The surface this nanobody covered on its target, an RloB domain-containing protein from Bacteroides, was a patchwork of short helical stretches and the loops between them. It offered a mixture of basic, acidic, polar and hydrophobic side chains.

Target sequence: MNILIDEKEAIFIKKKIDSARETYKPESIKLLFIAEAPPEEVKRFFYYEEVKDNDWLYLAIVKALCENESYNIAKIRANKKKILQKLQQDGIYLMDLCPIPLRWGIIAELHKDNFMQRLENEKAIDKSITNIILIKTNVYDCLYRELKDKQYMVQDKRIPFPSSGQQKRFADMMKKALKAIEYIPNKGVKEIKELVY

Starting nanobody: EVQLQESGGGLVQAGGSLRLSCAASGRTFLINDMGWFRQAPGKEREFVAEISMLLGSAYYADSVKGRFTISRDNAKNTVYLQMNSLKPEDTAVYYCAAEEYGLQDLTYWGQGTQVTVSS

All structures here were computed, and every statement about binding is a prediction drawn from a modeled interface, with nothing measured. Numbering runs sequentially along each chain and follows no antibody scheme. Each step made one or more swaps in the current lead, the best design up to that point, and was compared with it.

## Step 1: Asp33Ala

With Asp33Ala in CDR1, predicted binding was far weaker. The aspartate had formed a salt bridge with target Arg158 and a hydrogen bond with Thr137, despite sitting near the like-charged Asp141. Alanine could supply neither bond, and the variant could not be placed on the target with confidence. The carboxylate's attractions apparently outweighed the nearby repulsion.

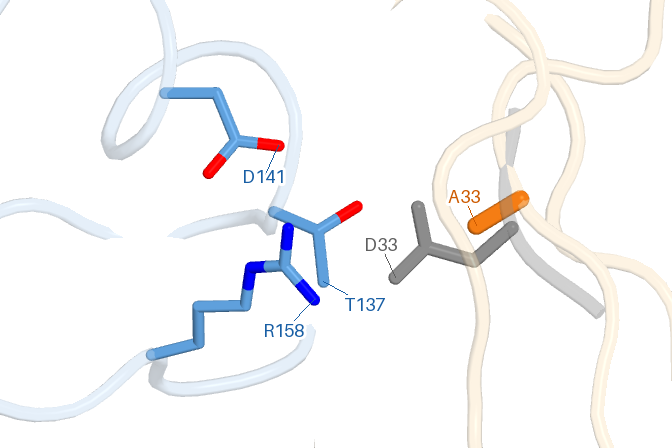
Asp33Ala beside Thr137, Asp141 and Arg158, with the old side chain in gray, the new one in orange and target residues in blue. Each close-up shows one of several predicted models, with close polar atoms joined by dashes; the discussion ignores those that don't recur across predictions.

## Step 2: Arg27Ile

Arg27Ile, also in CDR1, increased predicted affinity and became the current lead. Neither side chain touched the target consistently, so any effect was probably indirect. In CDR3, Tyr101 gained a hydrogen bond to target Glu109, while Glu99, Glu100 and Gly102 lost backbone-mediated bonds to target Phe161, Lys136 and Glu36, respectively. That exchange did not clearly explain the gain.

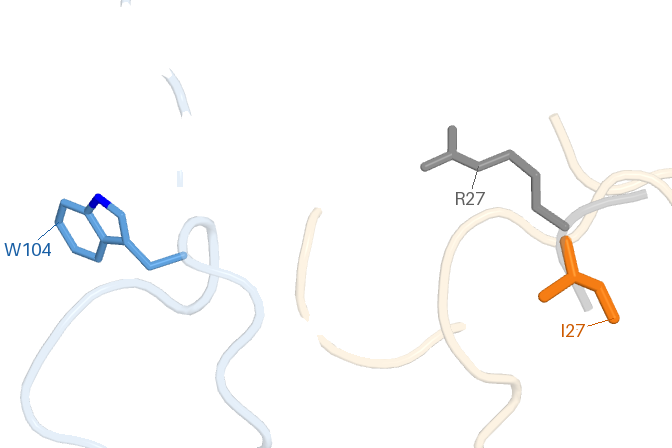
Arg27Ile shown with target Trp104.

## Step 3: Glu50Tyr

The CDR2 swap Glu50Tyr was predicted to destabilize the complex severely. Glu50 had formed salt bridges with both Arg158 and Arg169 of the target. Tyrosine put a bulky, neutral ring in place of that negative charge, and no reliable binding arrangement emerged. This basic patch seemed to need an acidic partner.

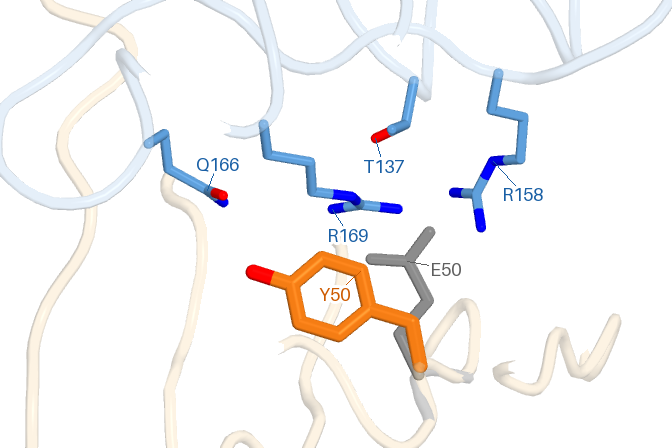
Glu50Tyr laid onto the earlier design's pose, near target Thr137, Arg158, Gln166 and Arg169.

## Step 4: Gly102Pro

Predicted affinity decreased with Gly102Pro in CDR3. Glycine had only grazed target Glu36, Glu40, Leu102 and Lys136, and proline kept just the faint contact with Glu40. Binder Leu106 also stopped packing against target Trp56. Proline restricts the backbone, so the loop may have lost a shape that glycine allowed.

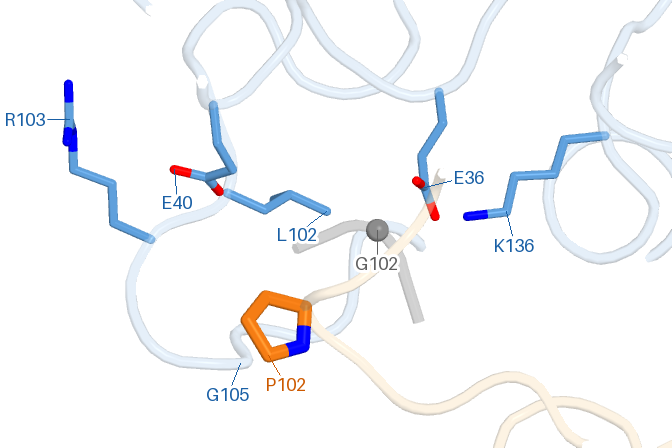
Gly102Pro among target Glu36, Glu40, Leu102 and Lys136.

## Step 5: Tyr101Leu

Tyr101Leu in CDR3 left predicted binding about the same. Tyrosine had hydrogen-bonded to target Glu109 and rested against both Glu109 and Asn138, whereas leucine kept only the packing on Asn138. The Glu109 contacts therefore looked dispensable in this design. The current lead kept its tyrosine.

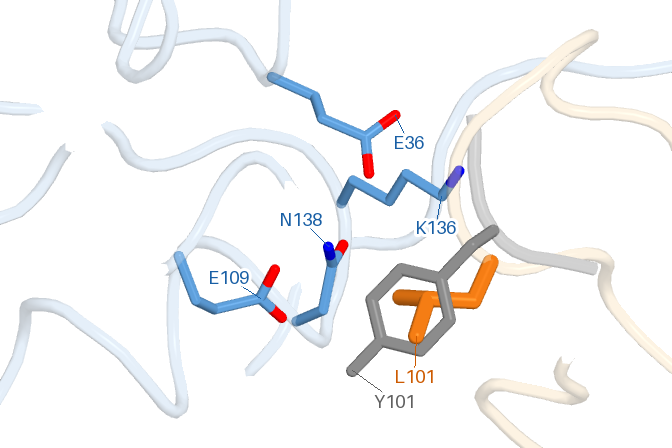
Tyr101Leu with target Glu36, Glu109, Lys136 and Asn138.

## Step 6: Asn32His

Asn32His in CDR1 was expected to help, and it was carried forward. Asparagine had hydrogen-bonded to target Thr137, while the histidine ring lay against Asn138.

CDR3 changed too. Binder Asp105 traded its salt bridge with target Lys136 for one with Arg44 and escaped the like charge of Glu36, although binder Leu106 lost its packing on Trp56. The gain may have come from the ring's fit, the more comfortable setting for Asp105, or both.

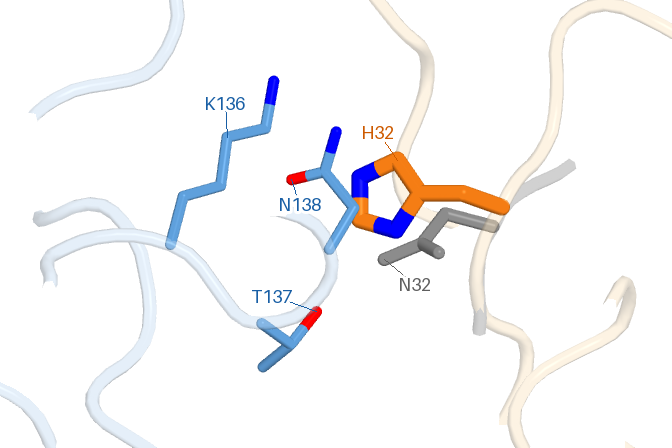
Asn32His next to target Lys136, Thr137 and Asn138.

## Step 7: Gln104Arg

Gln104Arg in CDR3 made predicted binding weaker. Glutamine had brushed target Glu40, and arginine formed no salt bridge there, merely skimming Trp56. Binder Asp105 left target Arg44 and returned to Lys136, close to Glu36, and binder Tyr101 lost its bond to Glu109. A new salt bridge between framework Glu44 and target Lys168 apparently did not compensate for the disturbed loop.

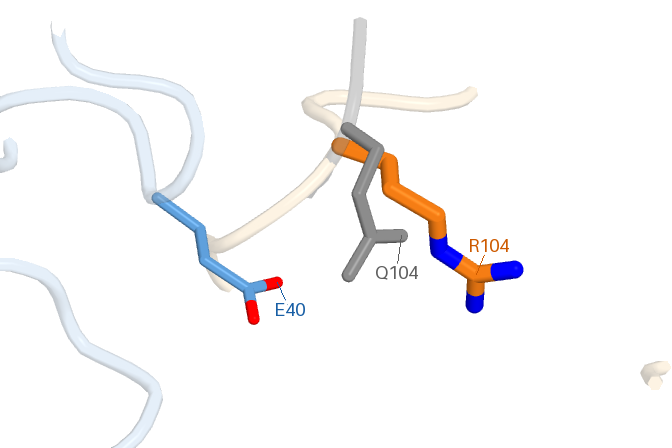
Gln104Arg near target Glu40.

## Step 8: Tyr101Leu + Gly102Phe

Predicted affinity fell sharply with Tyr101Leu + Gly102Phe. Tyr101 had packed against target Ile107, Glu109 and Asn138 and hydrogen-bonded to Glu109, but leucine hardly reached Glu109. Phenylalanine exchanged glycine's glancing contacts for packing on target Ile106 and Ile107.

Since Tyr101Leu alone had been neutral in an earlier design, the bulk at binder position 102 was the likelier cause, though this step did not separate the swaps.

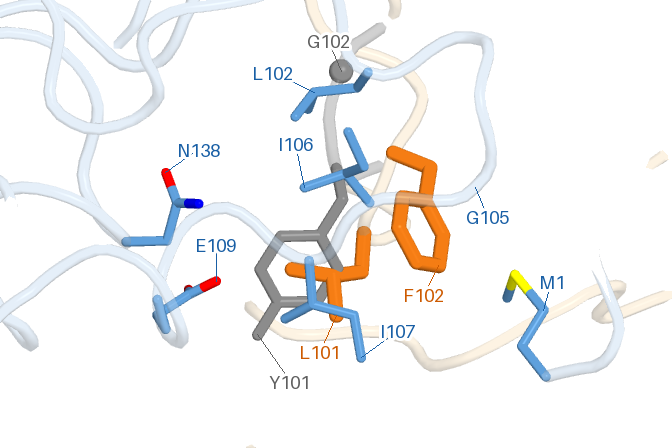
Tyr101Leu + Gly102Phe with target Ile106, Ile107, Glu109 and Asn138.

## Step 9: Glu100Asp

Shortening a CDR3 acid with Glu100Asp was expected to hurt. Glutamate had scarcely touched target Lys136, whereas aspartate hydrogen-bonded to it through its backbone. Binder His32 also gained a bond to target Thr137, and binder Leu103 packed on target Leu102. However, binder Asp105 came close to target Glu36 again. That repulsion was a plausible cost, since the added contacts did not account for a loss.

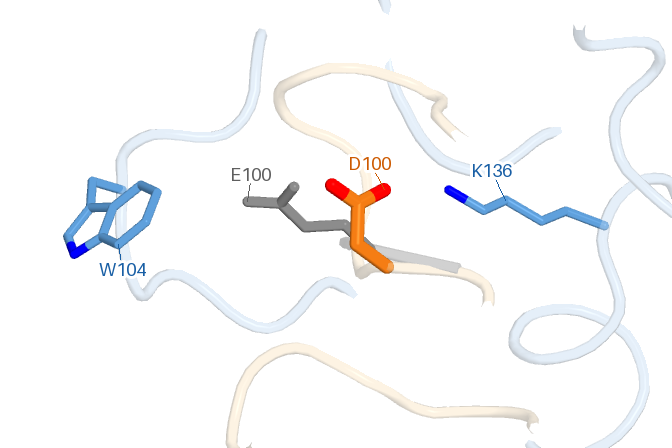
Glu100Asp beside target Trp104 and Lys136.

## Step 10: His32Asn + Gly102Leu

His32Asn + Gly102Leu was predicted to destabilize the complex strongly. Asparagine regained the hydrogen bond to target Thr137 while keeping the packing on Asn138, and the new leucine settled against the target's own Leu102. Binder Tyr101 gained a backbone bond to target Lys136, but binder Glu99 lost its bond to Gln166.

Undoing the histidine swap presumably explained part of the drop. The rest may have come from replacing glycine, as in steps 4 and 8.

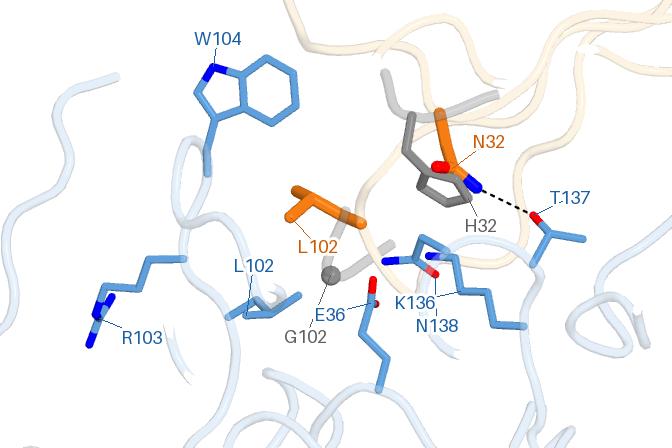
His32Asn + Gly102Leu with target Glu36, Leu102, Lys136, Thr137 and Asn138.

## Step 11: His32Lys

His32Lys decreased predicted affinity. Lysine packed on target Asn138, as histidine had, and added a hydrogen bond to Thr137. Binder Phe29 gained packing on target Ile107, and binder Leu103 on target Glu40 and Arg103, but the salt bridge from binder Asp105 to Arg44 disappeared. Both asparagine and lysine had bonded to Thr137 yet ranked below histidine, suggesting that this bond mattered less than the ring's fit or its effect on CDR3.

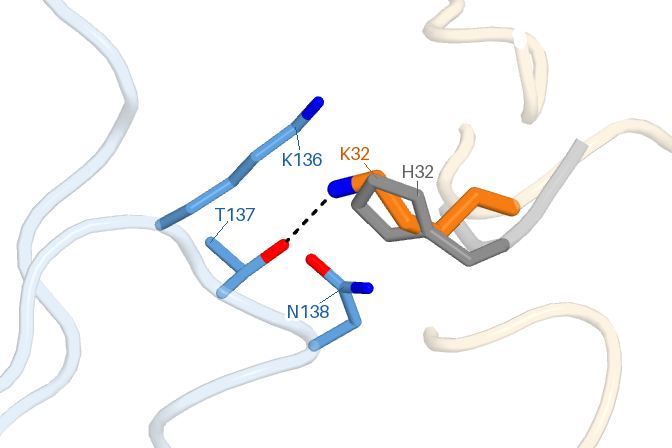
His32Lys alongside target Lys136, Thr137 and Asn138.

## Step 12: Tyr59Thr

Predicted binding was weaker after Tyr59Thr in CDR2. The tyrosine had lain against target Arg158, which the short threonine barely reached. Binder Tyr101 also lost its packing on target Asn138, while binder Thr107 gained some on Gln166. Aromatic rings pair well with arginine's flat, charged end, so uncovering Arg158 was the probable cost.

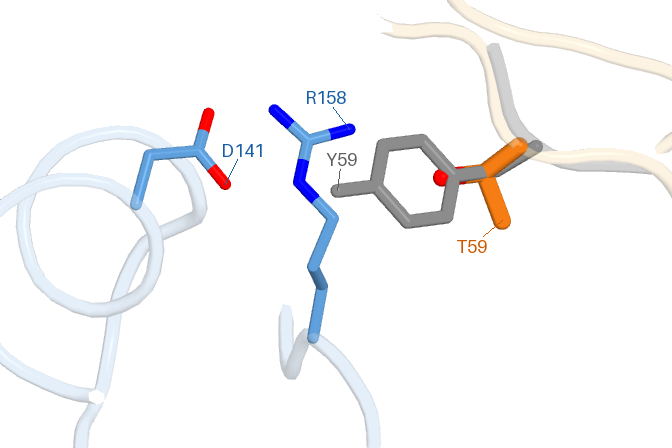
Tyr59Thr with target Asp141 and Arg158.

## Step 13: Glu50Leu

Glu50Leu was expected to hurt a great deal. The salt bridges to target Arg158 and Arg169 were no longer possible, and the model found no convincing placement for the nanobody. Leucine is much closer to glutamate in size than tyrosine is, so the shared problem appeared to be the missing charge.

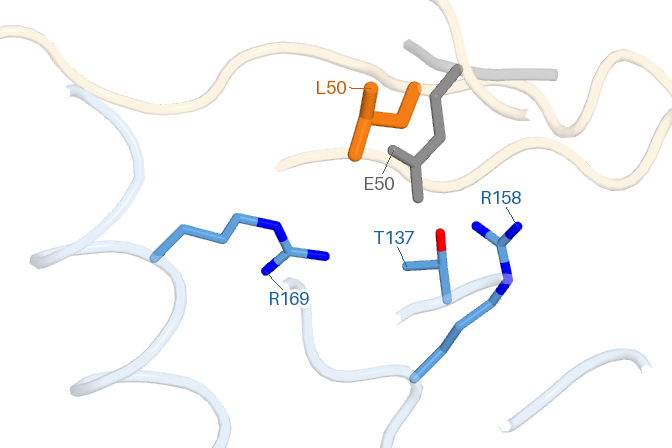
Glu50Leu facing target Thr137, Arg158 and Arg169.

## Step 14: Asp105Tyr

With Asp105Tyr in CDR3, predicted affinity decreased. Aspartate had paired with target Arg44 and packed on Trp56 and Phe161. Tyrosine kept the Phe161 contact, leaned on Pro39 and hydrogen-bonded to the backbone of Ala37, while binder Leu103 picked up packing on target Arg103. These additions seemingly did not make up for the lost salt bridge and Trp56 contact.

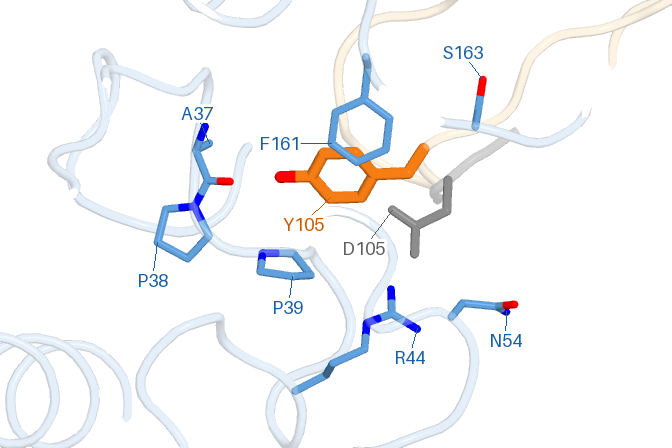
Asp105Tyr among target Ala37, Pro39, Arg44 and Phe161.

## Step 15: Leu54Ser + Leu103Ile

Leu54Ser + Leu103Ile made predicted binding stronger, and both swaps entered the current lead. In CDR2, Leu54 had made no consistent contact, and serine lightly touched target Asp141. In CDR3, Leu103 had only brushed target Lys136, whereas isoleucine bonded to it through its backbone. Binder Thr107 gained packing on target Gln166, while binder Tyr101 lost its bond to Glu109 and its packing on Asn138.

Serine may have suited the acidic neighbor, and the branched isoleucine may have steadied the loop. Neither was tested alone, so the credit belonged to the pair.

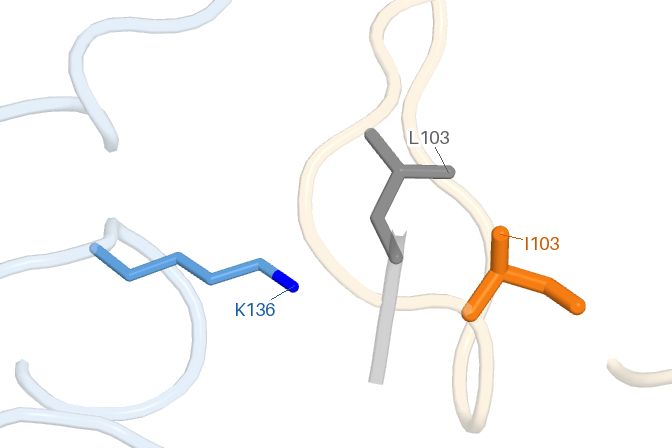
The Leu103Ile swap beside target Lys136.

## Step 16: Asp33Ser

Asp33Ser caused a large decrease in predicted affinity. Serine replaced the salt bridge to target Arg158 with a neutral hydrogen bond and removed the like-charge clash with Asp141. Binder Glu99 also gained a bond to target Thr137. Together with the alanine result, this suggested that position 33 needed the negative charge itself, and that polarity alone was insufficient.

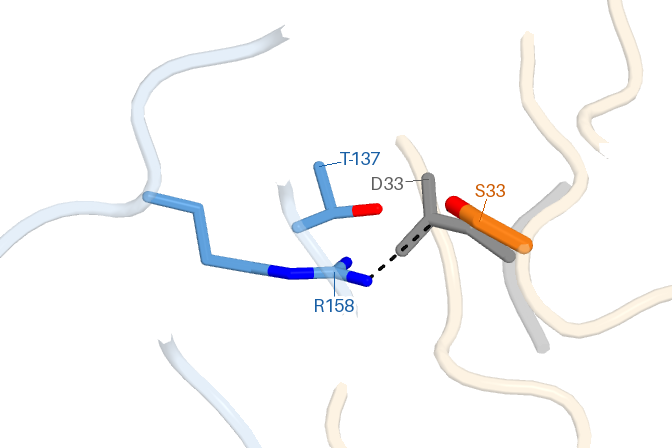
Asp33Ser with target Thr137 and Arg158.

## Step 17: Leu55Met

Leu55Met in CDR2 made no appreciable difference to predicted binding. Both side chains packed against target Asp141, so the spot seemed to accept either medium-sized hydrophobic residue. Leucine stayed in the current lead.

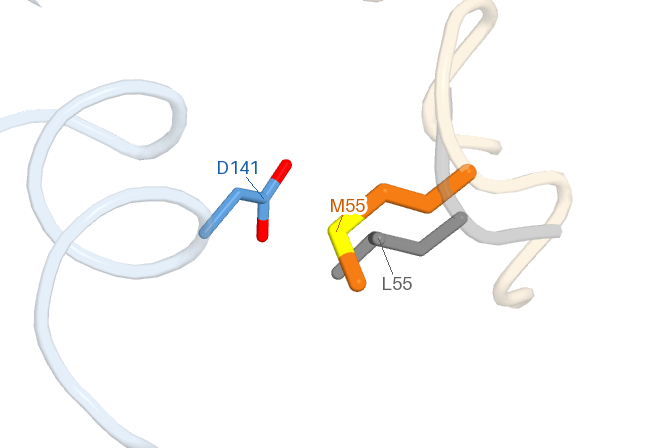
Leu55Met against target Asp141.

## Step 18: Asp105Gly

Asp105Gly was predicted to destabilize the complex. Removing the side chain gave up the salt bridge with target Arg44 and the packing on Trp56 and Phe161, leaving a backbone hydrogen bond to Ser163. With both a larger and a smaller neutral residue ranking lower, aspartate's charge and fit looked worth keeping.

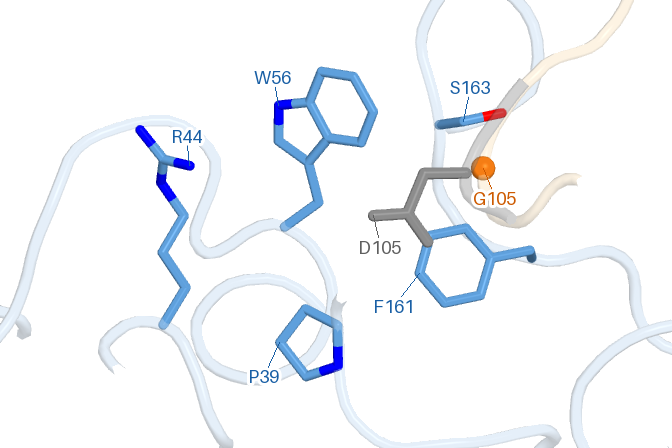
Asp105Gly with target Arg44, Trp56, Phe161 and Ser163.

## The resulting design and the target's preferences

The best design overall was the one from step 15, carrying Arg27Ile + Asn32His + Leu54Ser + Leu103Ile. Its predicted binding was far stronger than that of the starting nanobody, and its interface was modeled with confidence.

Final nanobody: EVQLQESGGGLVQAGGSLRLSCAASGITFLIHDMGWFRQAPGKEREFVAEISMSLGSAYYADSVKGRFTISRDNAKNTVYLQMNSLKPEDTAVYYCAAEEYGIQDLTYWGQGTQVTVSS

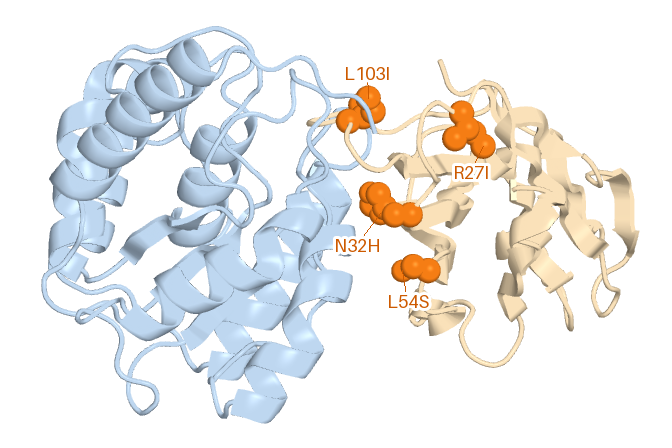
The whole final complex, with the target in pale blue, the binder in pale orange and side chains that differ from the start as orange spheres.

Above all, the predictions favored acidic side chains facing the target's arginines: binder Asp33 at Arg158, Glu50 at Arg158 and Arg169, and, less dramatically, Asp105 at Arg44. They also favored an aromatic ring at binder position 59 to cover Arg158, histidine at 32 against Asn138, and glycine at 102. Ile27 and the Ser54 and Ile103 pair were preferred for less certain reasons, while positions 55 and 101 each tolerated another hydrophobic residue. Framework Phe37 and Phe47 on target Arg169, Glu44 on Lys168 and Trp109 on Gly165 also contributed contacts but were never varied.

The predictions argued against neutralizing those three acids, putting proline or bulk at binder position 102, shortening Glu100 or introducing arginine at 104. Extra hydrogen bonds and packing often accompanied weaker predicted binding, so the favored designs were those that preserved the key charge pairs and the glycine in CDR3.